# Side-chain recognition between a nanobody and a DUF2513 protein

The target is a DUF2513 domain-containing protein from Salibacterium.

Target sequence: MNRELTRELLLLVDAVADGLLSFDLTEVTQIYLPDEDSATIDVHIDRIAESGLLQMKHDRVVGLSSAGREFLS

Starting nanobody, numbered sequentially along its chain: QVQLVESGGGLVRPGGSLRLSCAASGSTSGALIAGWYRQAPGKQRELVARIDSGGSTNYADSVKGRFTISRDNAKNAVYLQMNSLKPEDTAVYYCNALYKDGGIQRYWGQGTQVTVSS

Computed backbone of the complex, before any changes:
Amino acid sequence: MNRELTRELLLLVDAVADGLLSFDLTEVTQIYLPDEDSATIDVHIDRIAESGLLQMKHDRVVGLSSAGREFLS
Amino acid sequence: QVQLVESGGGLVRPGGSLRLSCAASGSTSGALIAGWYRQAPGKQRELVARIDSGGSTNYADSVKGRFTISRDNAKNAVYLQMNSLKPEDTAVYYCNALYKDGGIQRYWGQGTQVTVSS
Repeated sequence: MNRELTRELLLLVDAVADGLLSFDLTEVTQIYLPDEDSATIDVHIDRIAESGLLQMKHDRVVGLSSAGREFLS
Repeated sequence: QVQLVESGGGLVRPGGSLRLSCAASGSTSGALIAGWYRQAPGKQRELVARIDSGGSTNYADSVKGRFTISRDNAKNAVYLQMNSLKPEDTAVYYCNALYKDGGIQRYWGQGTQVTVSS
């Protein structure tokens, strides 16, 4: 897992989650990171989710988990 | 790299208005997401208003209808128009922005004091 890209995606999640109830992270990265390689982004999203760094409600992101926030600190 | 500087704070009477400005320097592009946060003594910092690169906005319930966030991409600036100010709006207001300059970075300004008092 690329630690730098992981950190960047978690910062994006943290910024977007403020004031939002839930969102699709793939969609958010398409909006805010349109020049990034989508296959690379998708792999990292999957790894971030599998690593338990996101707080999820059903299939949508609602913020960072405790582990995700710890990763940023 | 990017520096954010707030201005426009001050002392105002209840019912008055203030306009906060956040100027960014050192950036090559506009912010992906920019916003205003505030922190009153003894309270946690809270989001007040947010605007993204596409112009989509979000507001805290306590300020809806009274505060308006806007941006000027040509000046690389973000503004918060605060109308109908209440004593409860007293806080230090912070600008925050997320940039993509080779990597994603989140920046904070130093804060500007807003005091609403009779």

All structures and binding outcomes described here are computed, not measured in a laboratory.

## 1. N58→V

The first candidate makes N58→V in CDR2, where asparagine rests against target G19 and hydrogen-bonds to its backbone. When it comes to this substitution, predicted binding gets better. Valine keeps the contact without the hydrogen bond, suggesting that a compact nonpolar group is enough beside this loop. The candidate becomes the parent, the design on which further substitutions are made.

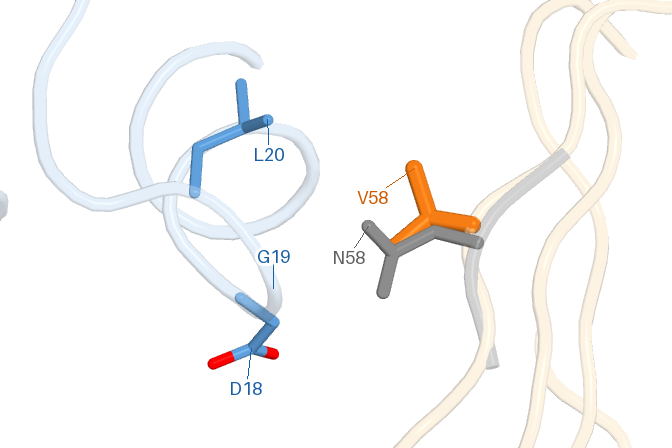
N58→V beside target D18, G19 and L20, with the old side chain gray, the new one orange and target residues blue. In every panel, a dashed line is a polar contact in that particular model; some don't hold up in repeat predictions, and the text doesn't count them.

## 2. R106→K

In CDR3, R106 forms a salt bridge with target D14 and lies against A15. With R106→K applied, binding is predicted to be greatly reduced. Lysine preserves the bridge but loses the A15 contact, so arginine's broad, flat end probably supplies a fit that charge alone cannot. The parent stands.

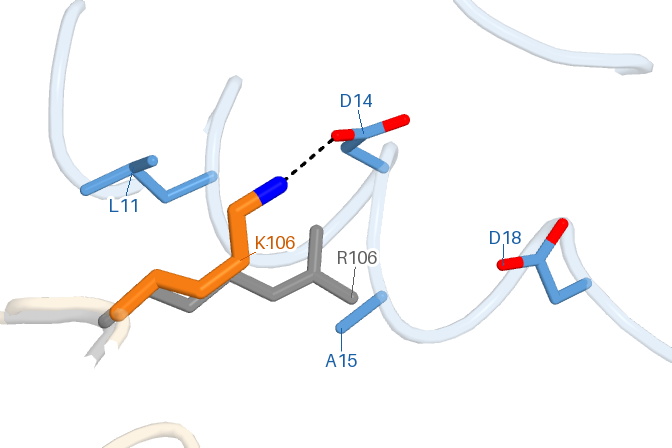
R106→K near target L11, D14, A15 and D18.

## 3. R106→I

R106→I puts a branched hydrocarbon in place of the arginine that meets target D14 and A15. The computed call: far worse. No reliable binding arrangement emerges. Isoleucine is shorter and cannot pair with an acid, which may explain the loss. Arginine stays.

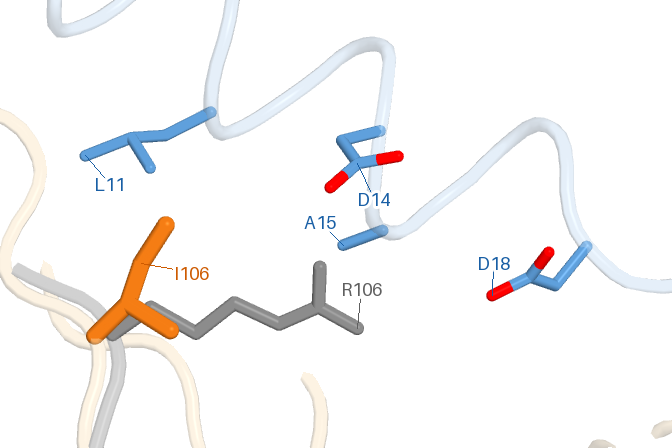
R106→I laid onto the parent's pose, near target D14, A15 and D18.

## 4. I33→M, R50→I and I104→H

Binder I33 touches target Y32, while R50 hydrogen-bonds to the target backbone at A15, V16 and D18. Binder I104 nestles against target E8, L11 and L33. When it comes to I33→M, R50→I and I104→H together, predicted binding gets much worse. The complex is too uncertain to assign blame, although isoleucine cannot reproduce arginine's side-chain hydrogen bonds. None is kept.

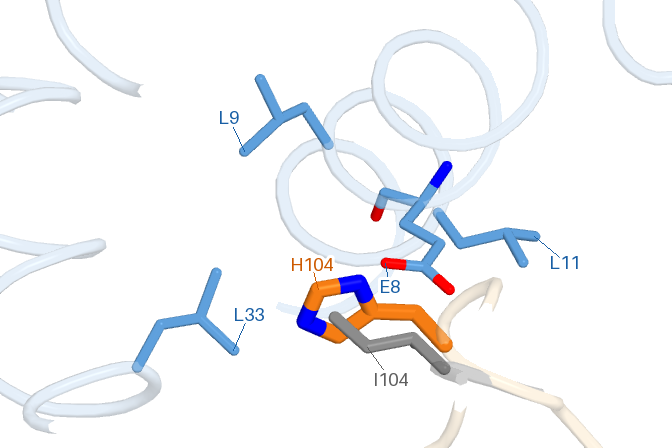
I104→H laid onto the parent's pose, among target E8, L11 and L33.

## 5. G103→R

G103 in CDR3 only grazes target E8. With G103→R applied, binding is predicted to be enhanced. The arginine forms a salt bridge with E4 on the target helix. It also approaches the positively charged target R7, but the attraction apparently outweighs that repulsion. This candidate, carrying V58 and R103, is the new parent.

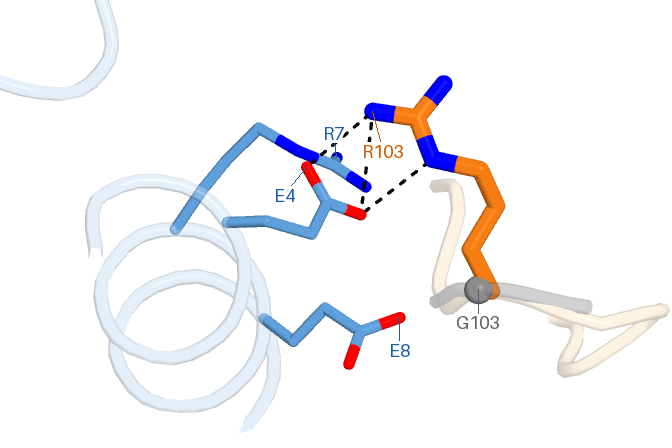
G103→R beside target E4, R7 and E8.

## 6. R106→K alongside R103

R106→K is now made in the new parent, whose R106 still engages target D14 and A15. The predicted verdict: worse. Lysine again holds D14 and lets go of A15. Binder L98 gains contact with target L11, and binder K100 a salt bridge with target E8, but these seem insufficient compensation. The parent is retained.

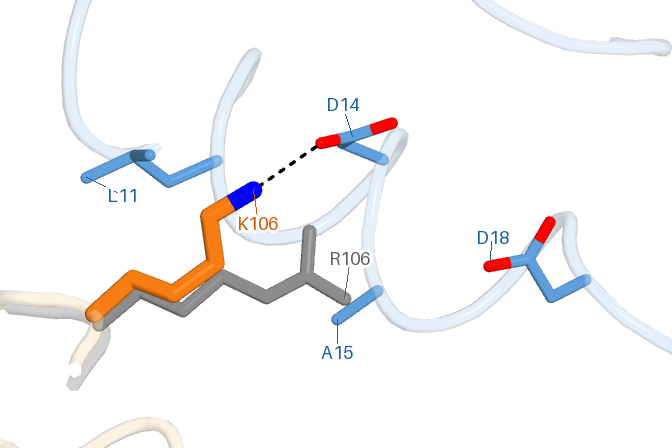
R106→K with target L11, D14, A15 and D18.

## 7. D101→L, Q105→N and R106→K

Within CDR3, D101 has no lasting target contact, Q105 brushes target R7, and R106 meets target D14 and A15. For D101→L, Q105→N and R106→K combined, modelled binding gets worse. L101 remains unengaged, N105 hydrogen-bonds to target R7, and K106 bridges to target D14 while touching L11 instead of A15. Binder L98 and R103 add packing against target L11 and E4, respectively. Lysine is a plausible cause given its effect alone, but the other contributions are unresolved. The set is dropped.

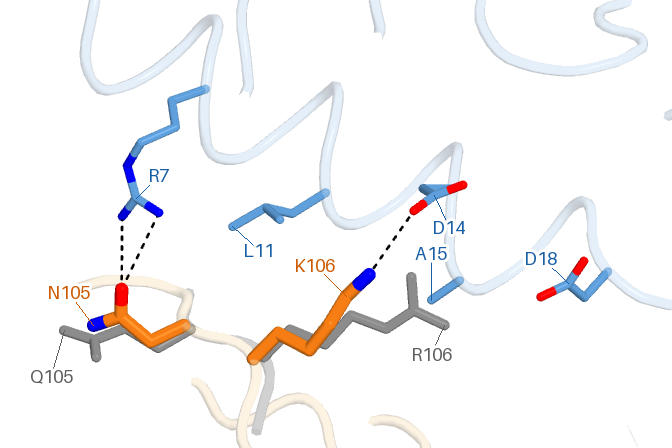
R106→K and Q105→N near target R7, L11, D14 and A15.

## 8. I33→W

I33 in CDR1 sits against target Y32. With I33→W applied, binding is expected to be sharply reduced. The nanobody can no longer be placed with confidence, perhaps because the bulky indole does not fit where isoleucine does. The parent keeps I33.

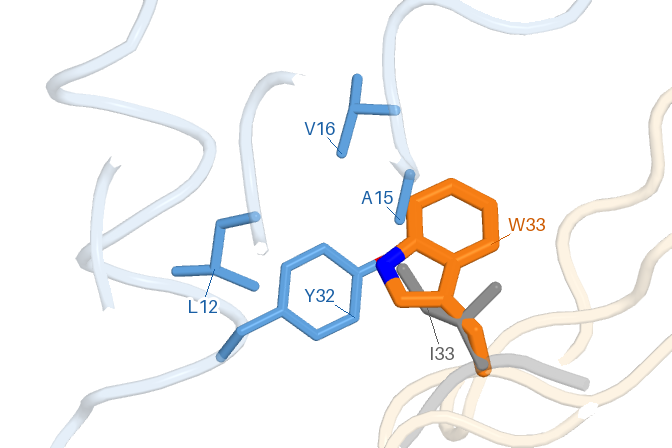
I33→W among target L12, A15, V16 and Y32.

## 9. R50→V

R50→V shortens the CDR2 residue that leans on target V16 and hydrogen-bonds to the backbone of V16 and D18. The computed call: far worse. Valine merely skims target G19, and binder L47 loses contact with target D18. New contacts from binder I33, L98 and K100 to target V16, A15 and E8, respectively, do not rescue it. Arginine's reach to the backbone therefore appears important, and R50 stays.

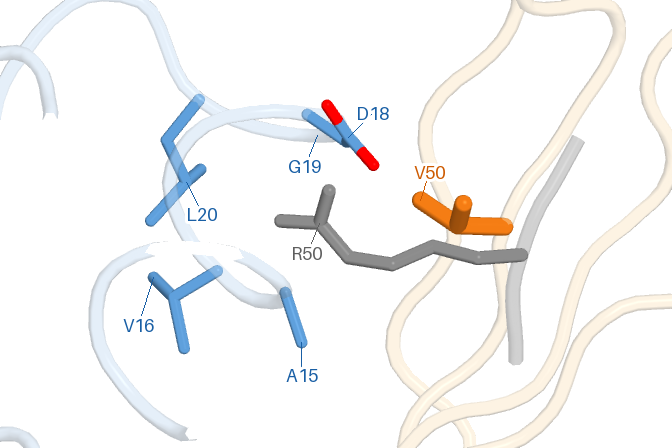
R50→V facing target A15, V16, D18 and G19.

## 10. D52→M

D52 in CDR2 both touches and hydrogen-bonds to target Y32. When it comes to D52→M, predicted binding gets worse. Methionine settles against target V16 instead. Binder L32, L98 and I104 gain nonpolar contacts, but K100 loses target L33 and E36, and R106 loses target A15. Extra packing seems a poor exchange for the polar pairings, and the parent is unchanged.

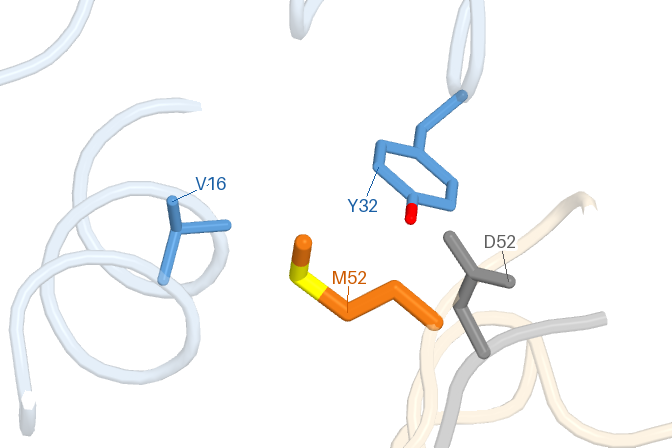
D52→M beside target V16 and Y32.

## 11. R50→N, L98→W and I104→Y

Binder R50 holds the target backbone at V16 and D18, and L98 touches target L12. Binder I104 contacts target E8, L11 and L33, with backbone hydrogen bonds to R7 and E8. With R50→N, L98→W and I104→Y applied, predicted binding is greatly reduced. No dependable pose is found. Lost reach at position 50 and crowding by two aromatic side chains are both possible causes. All three are discarded.

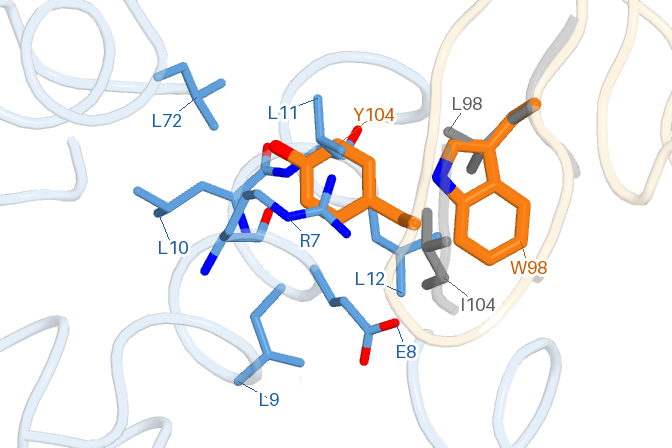
I104→Y and L98→W laid onto the parent's pose, near target R7, E8, L11 and L12.

## 12. R50→H, L98→W and R106→F

R50→H, L98→W and R106→F introduce rings where the parent meets, in turn, target V16 and D18, target L12, and target D14 and A15. The modelled verdict: far worse. The binding geometry is uncertain. Removing two arginines that each tolerate substitution poorly may be enough, so tryptophan's share is unknown. The parent stands.

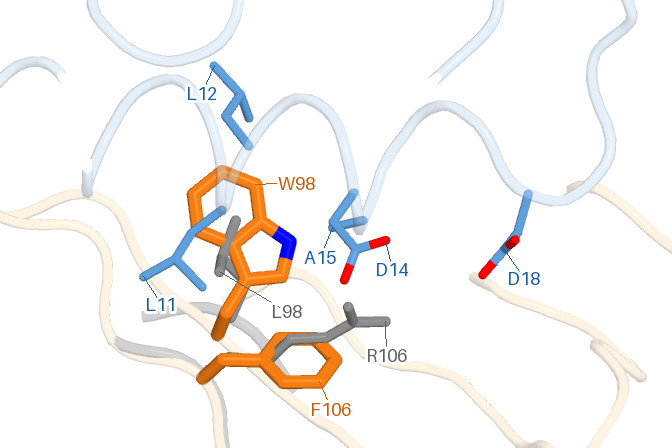
R106→F and L98→W laid onto the parent's pose, near target L12, D14 and A15.

## 13. Q105→D

Binder Q105 makes only glancing contact with target R7. As for Q105→D, predicted binding stays about where it was. Aspartate forms a salt bridge with R7, and binder R106 gains one with target D18. The cost of stripping water from these charges may cancel their attraction. The substitution is not carried forward.

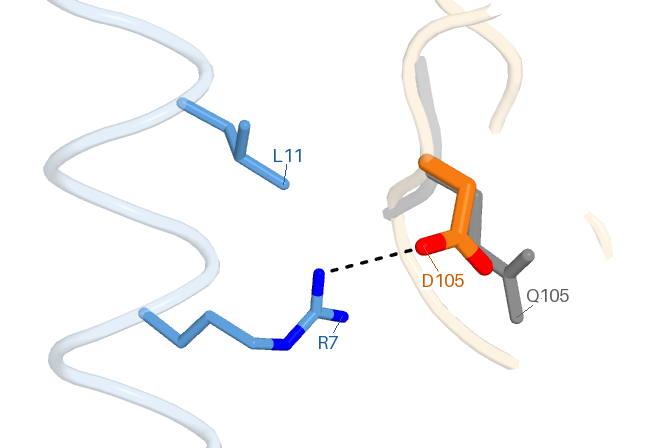
Q105→D beside target R7 and L11.

## 14. D52→Q, L98→M and I104→D

Binder D52 hydrogen-bonds to target Y32, L98 meets target L12, and I104 lies against target E8, L11 and L33. With D52→Q, L98→M and I104→D applied, binding is expected to fall steeply. No trustworthy complex results. An aspartate facing a glutamate and two leucines looks unfavorable, though its effect is not isolated. None is adopted.

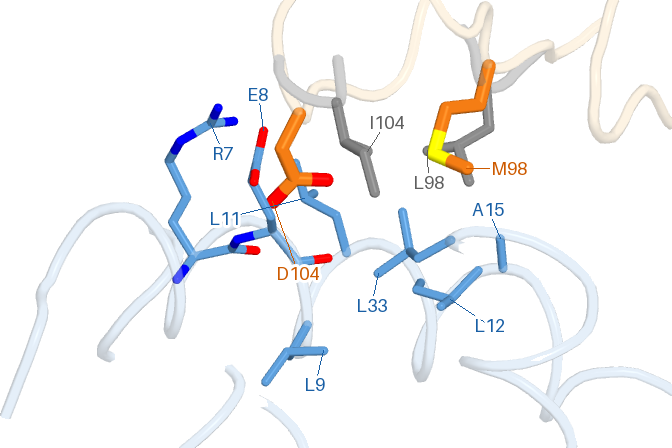
I104→D and L98→M laid onto the parent's pose, among target E8, L11, L12 and L33.

## 15. T28→L, G54→L and Q105→N

T28→L, G54→L and Q105→N alter one residue in each CDR. T28 and G54 have no persistent target contact, and Q105 just reaches target R7. The computed call: better. L28 remains unengaged, L54 grazes target I31, and N105 brushes target R7 and L11. Elsewhere, binder L32 gains contact with target Y32, L98 with target L11, and R106 bridges to target D18. The benefit may be an indirect settling of the interface, and no single substitution can be credited. All three enter the parent.

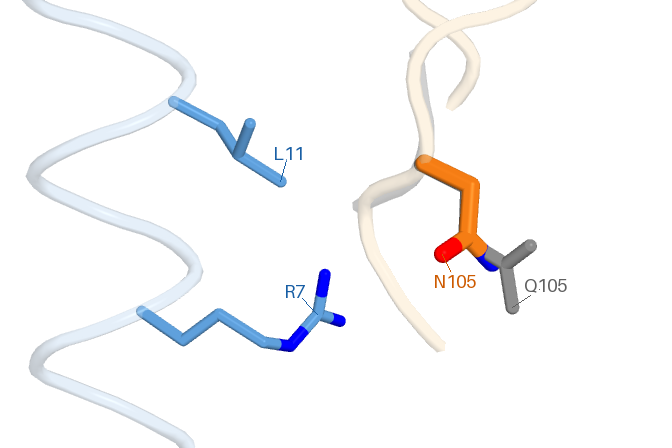
Q105→N beside target R7 and L11.

## 16. L98→F

L98 in CDR3 now rests on target L11 and L12. When it comes to L98→F, predicted binding gets much worse. Phenylalanine keeps L11 but trades L12 for A15, suggesting that a rigid ring fits this helical surface less well than leucine's branched tip. Leucine stays.

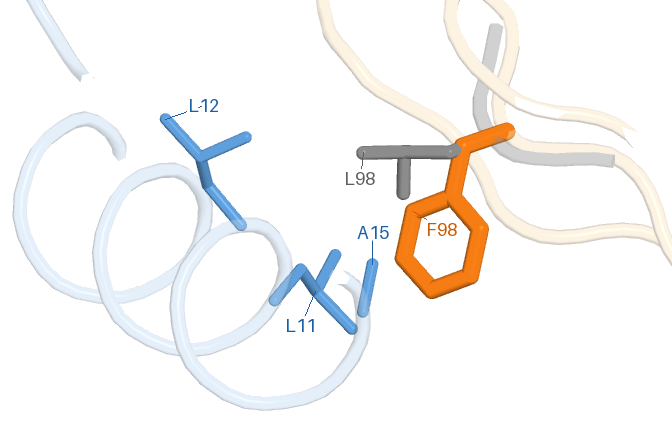
L98→F against target L11, L12 and A15.

## 17. L98→I, R103→Y and I104→T

Binder L98 touches target L11 and L12, R103 pairs with target E4, and I104 lies against target E8 and L11. With L98→I, R103→Y and I104→T applied, modelled binding is severely reduced. The nanobody's placement is unresolved. The loss of charge and the reshaping of two nonpolar contacts could each contribute. The parent is retained.

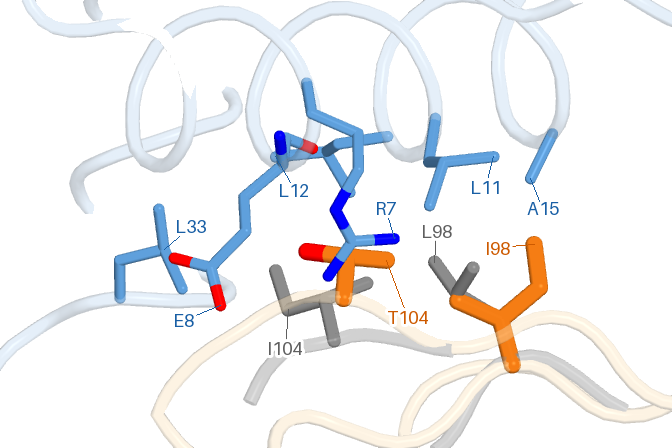
I104→T and L98→I laid onto the parent's pose, near target E8, L11 and L12.

## The resulting design and what the target favors

The best design carries T28→L, G54→L, N58→V, G103→R and Q105→N. It is predicted to bind far better than the starting nanobody, through a confidently modelled interface.

Final sequence: QVQLVESGGGLVRPGGSLRLSCAASGSLSGALIAGWYRQAPGKQRELVARIDSLGSTVYADSVKGRFTISRDNAKNAVYLQMNSLKPEDTAVYYCNALYKDGRINRYWGQGTQVTVSS

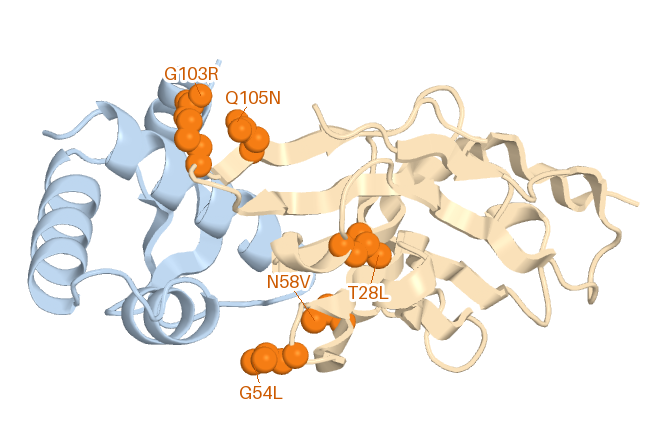
The whole final complex, with the target pale blue, the binder pale orange and side chains that differ from the start as orange spheres.

The predictions favor long, positively charged binder side chains for this acidic surface. R106 pairs with target D14 and D18 while covering A15, R103 pairs with target E4, and K100 with target E36. R50 supplies hydrogen bonds to the target backbone at A15 and V16.

Nonpolar contacts appear best made by aliphatic side chains of modest size: binder L98 and I104 on the target helix around L11, I33 on target Y32, and V58 on target G19. Binder D52 adds a hydrogen bond to Y32, which binder L32 also touches. Framework Y37 and L47 meet target D18, although they, like L32 and K100, are never varied.

The predictions disfavor shortening R50, replacing R106 even with lysine, exchanging D52 for methionine, and putting aromatic bulk at binder position 33 or 98. An added salt bridge does not guarantee improvement. The computed gains come from adjusting lightly engaged positions while leaving the central side chains intact.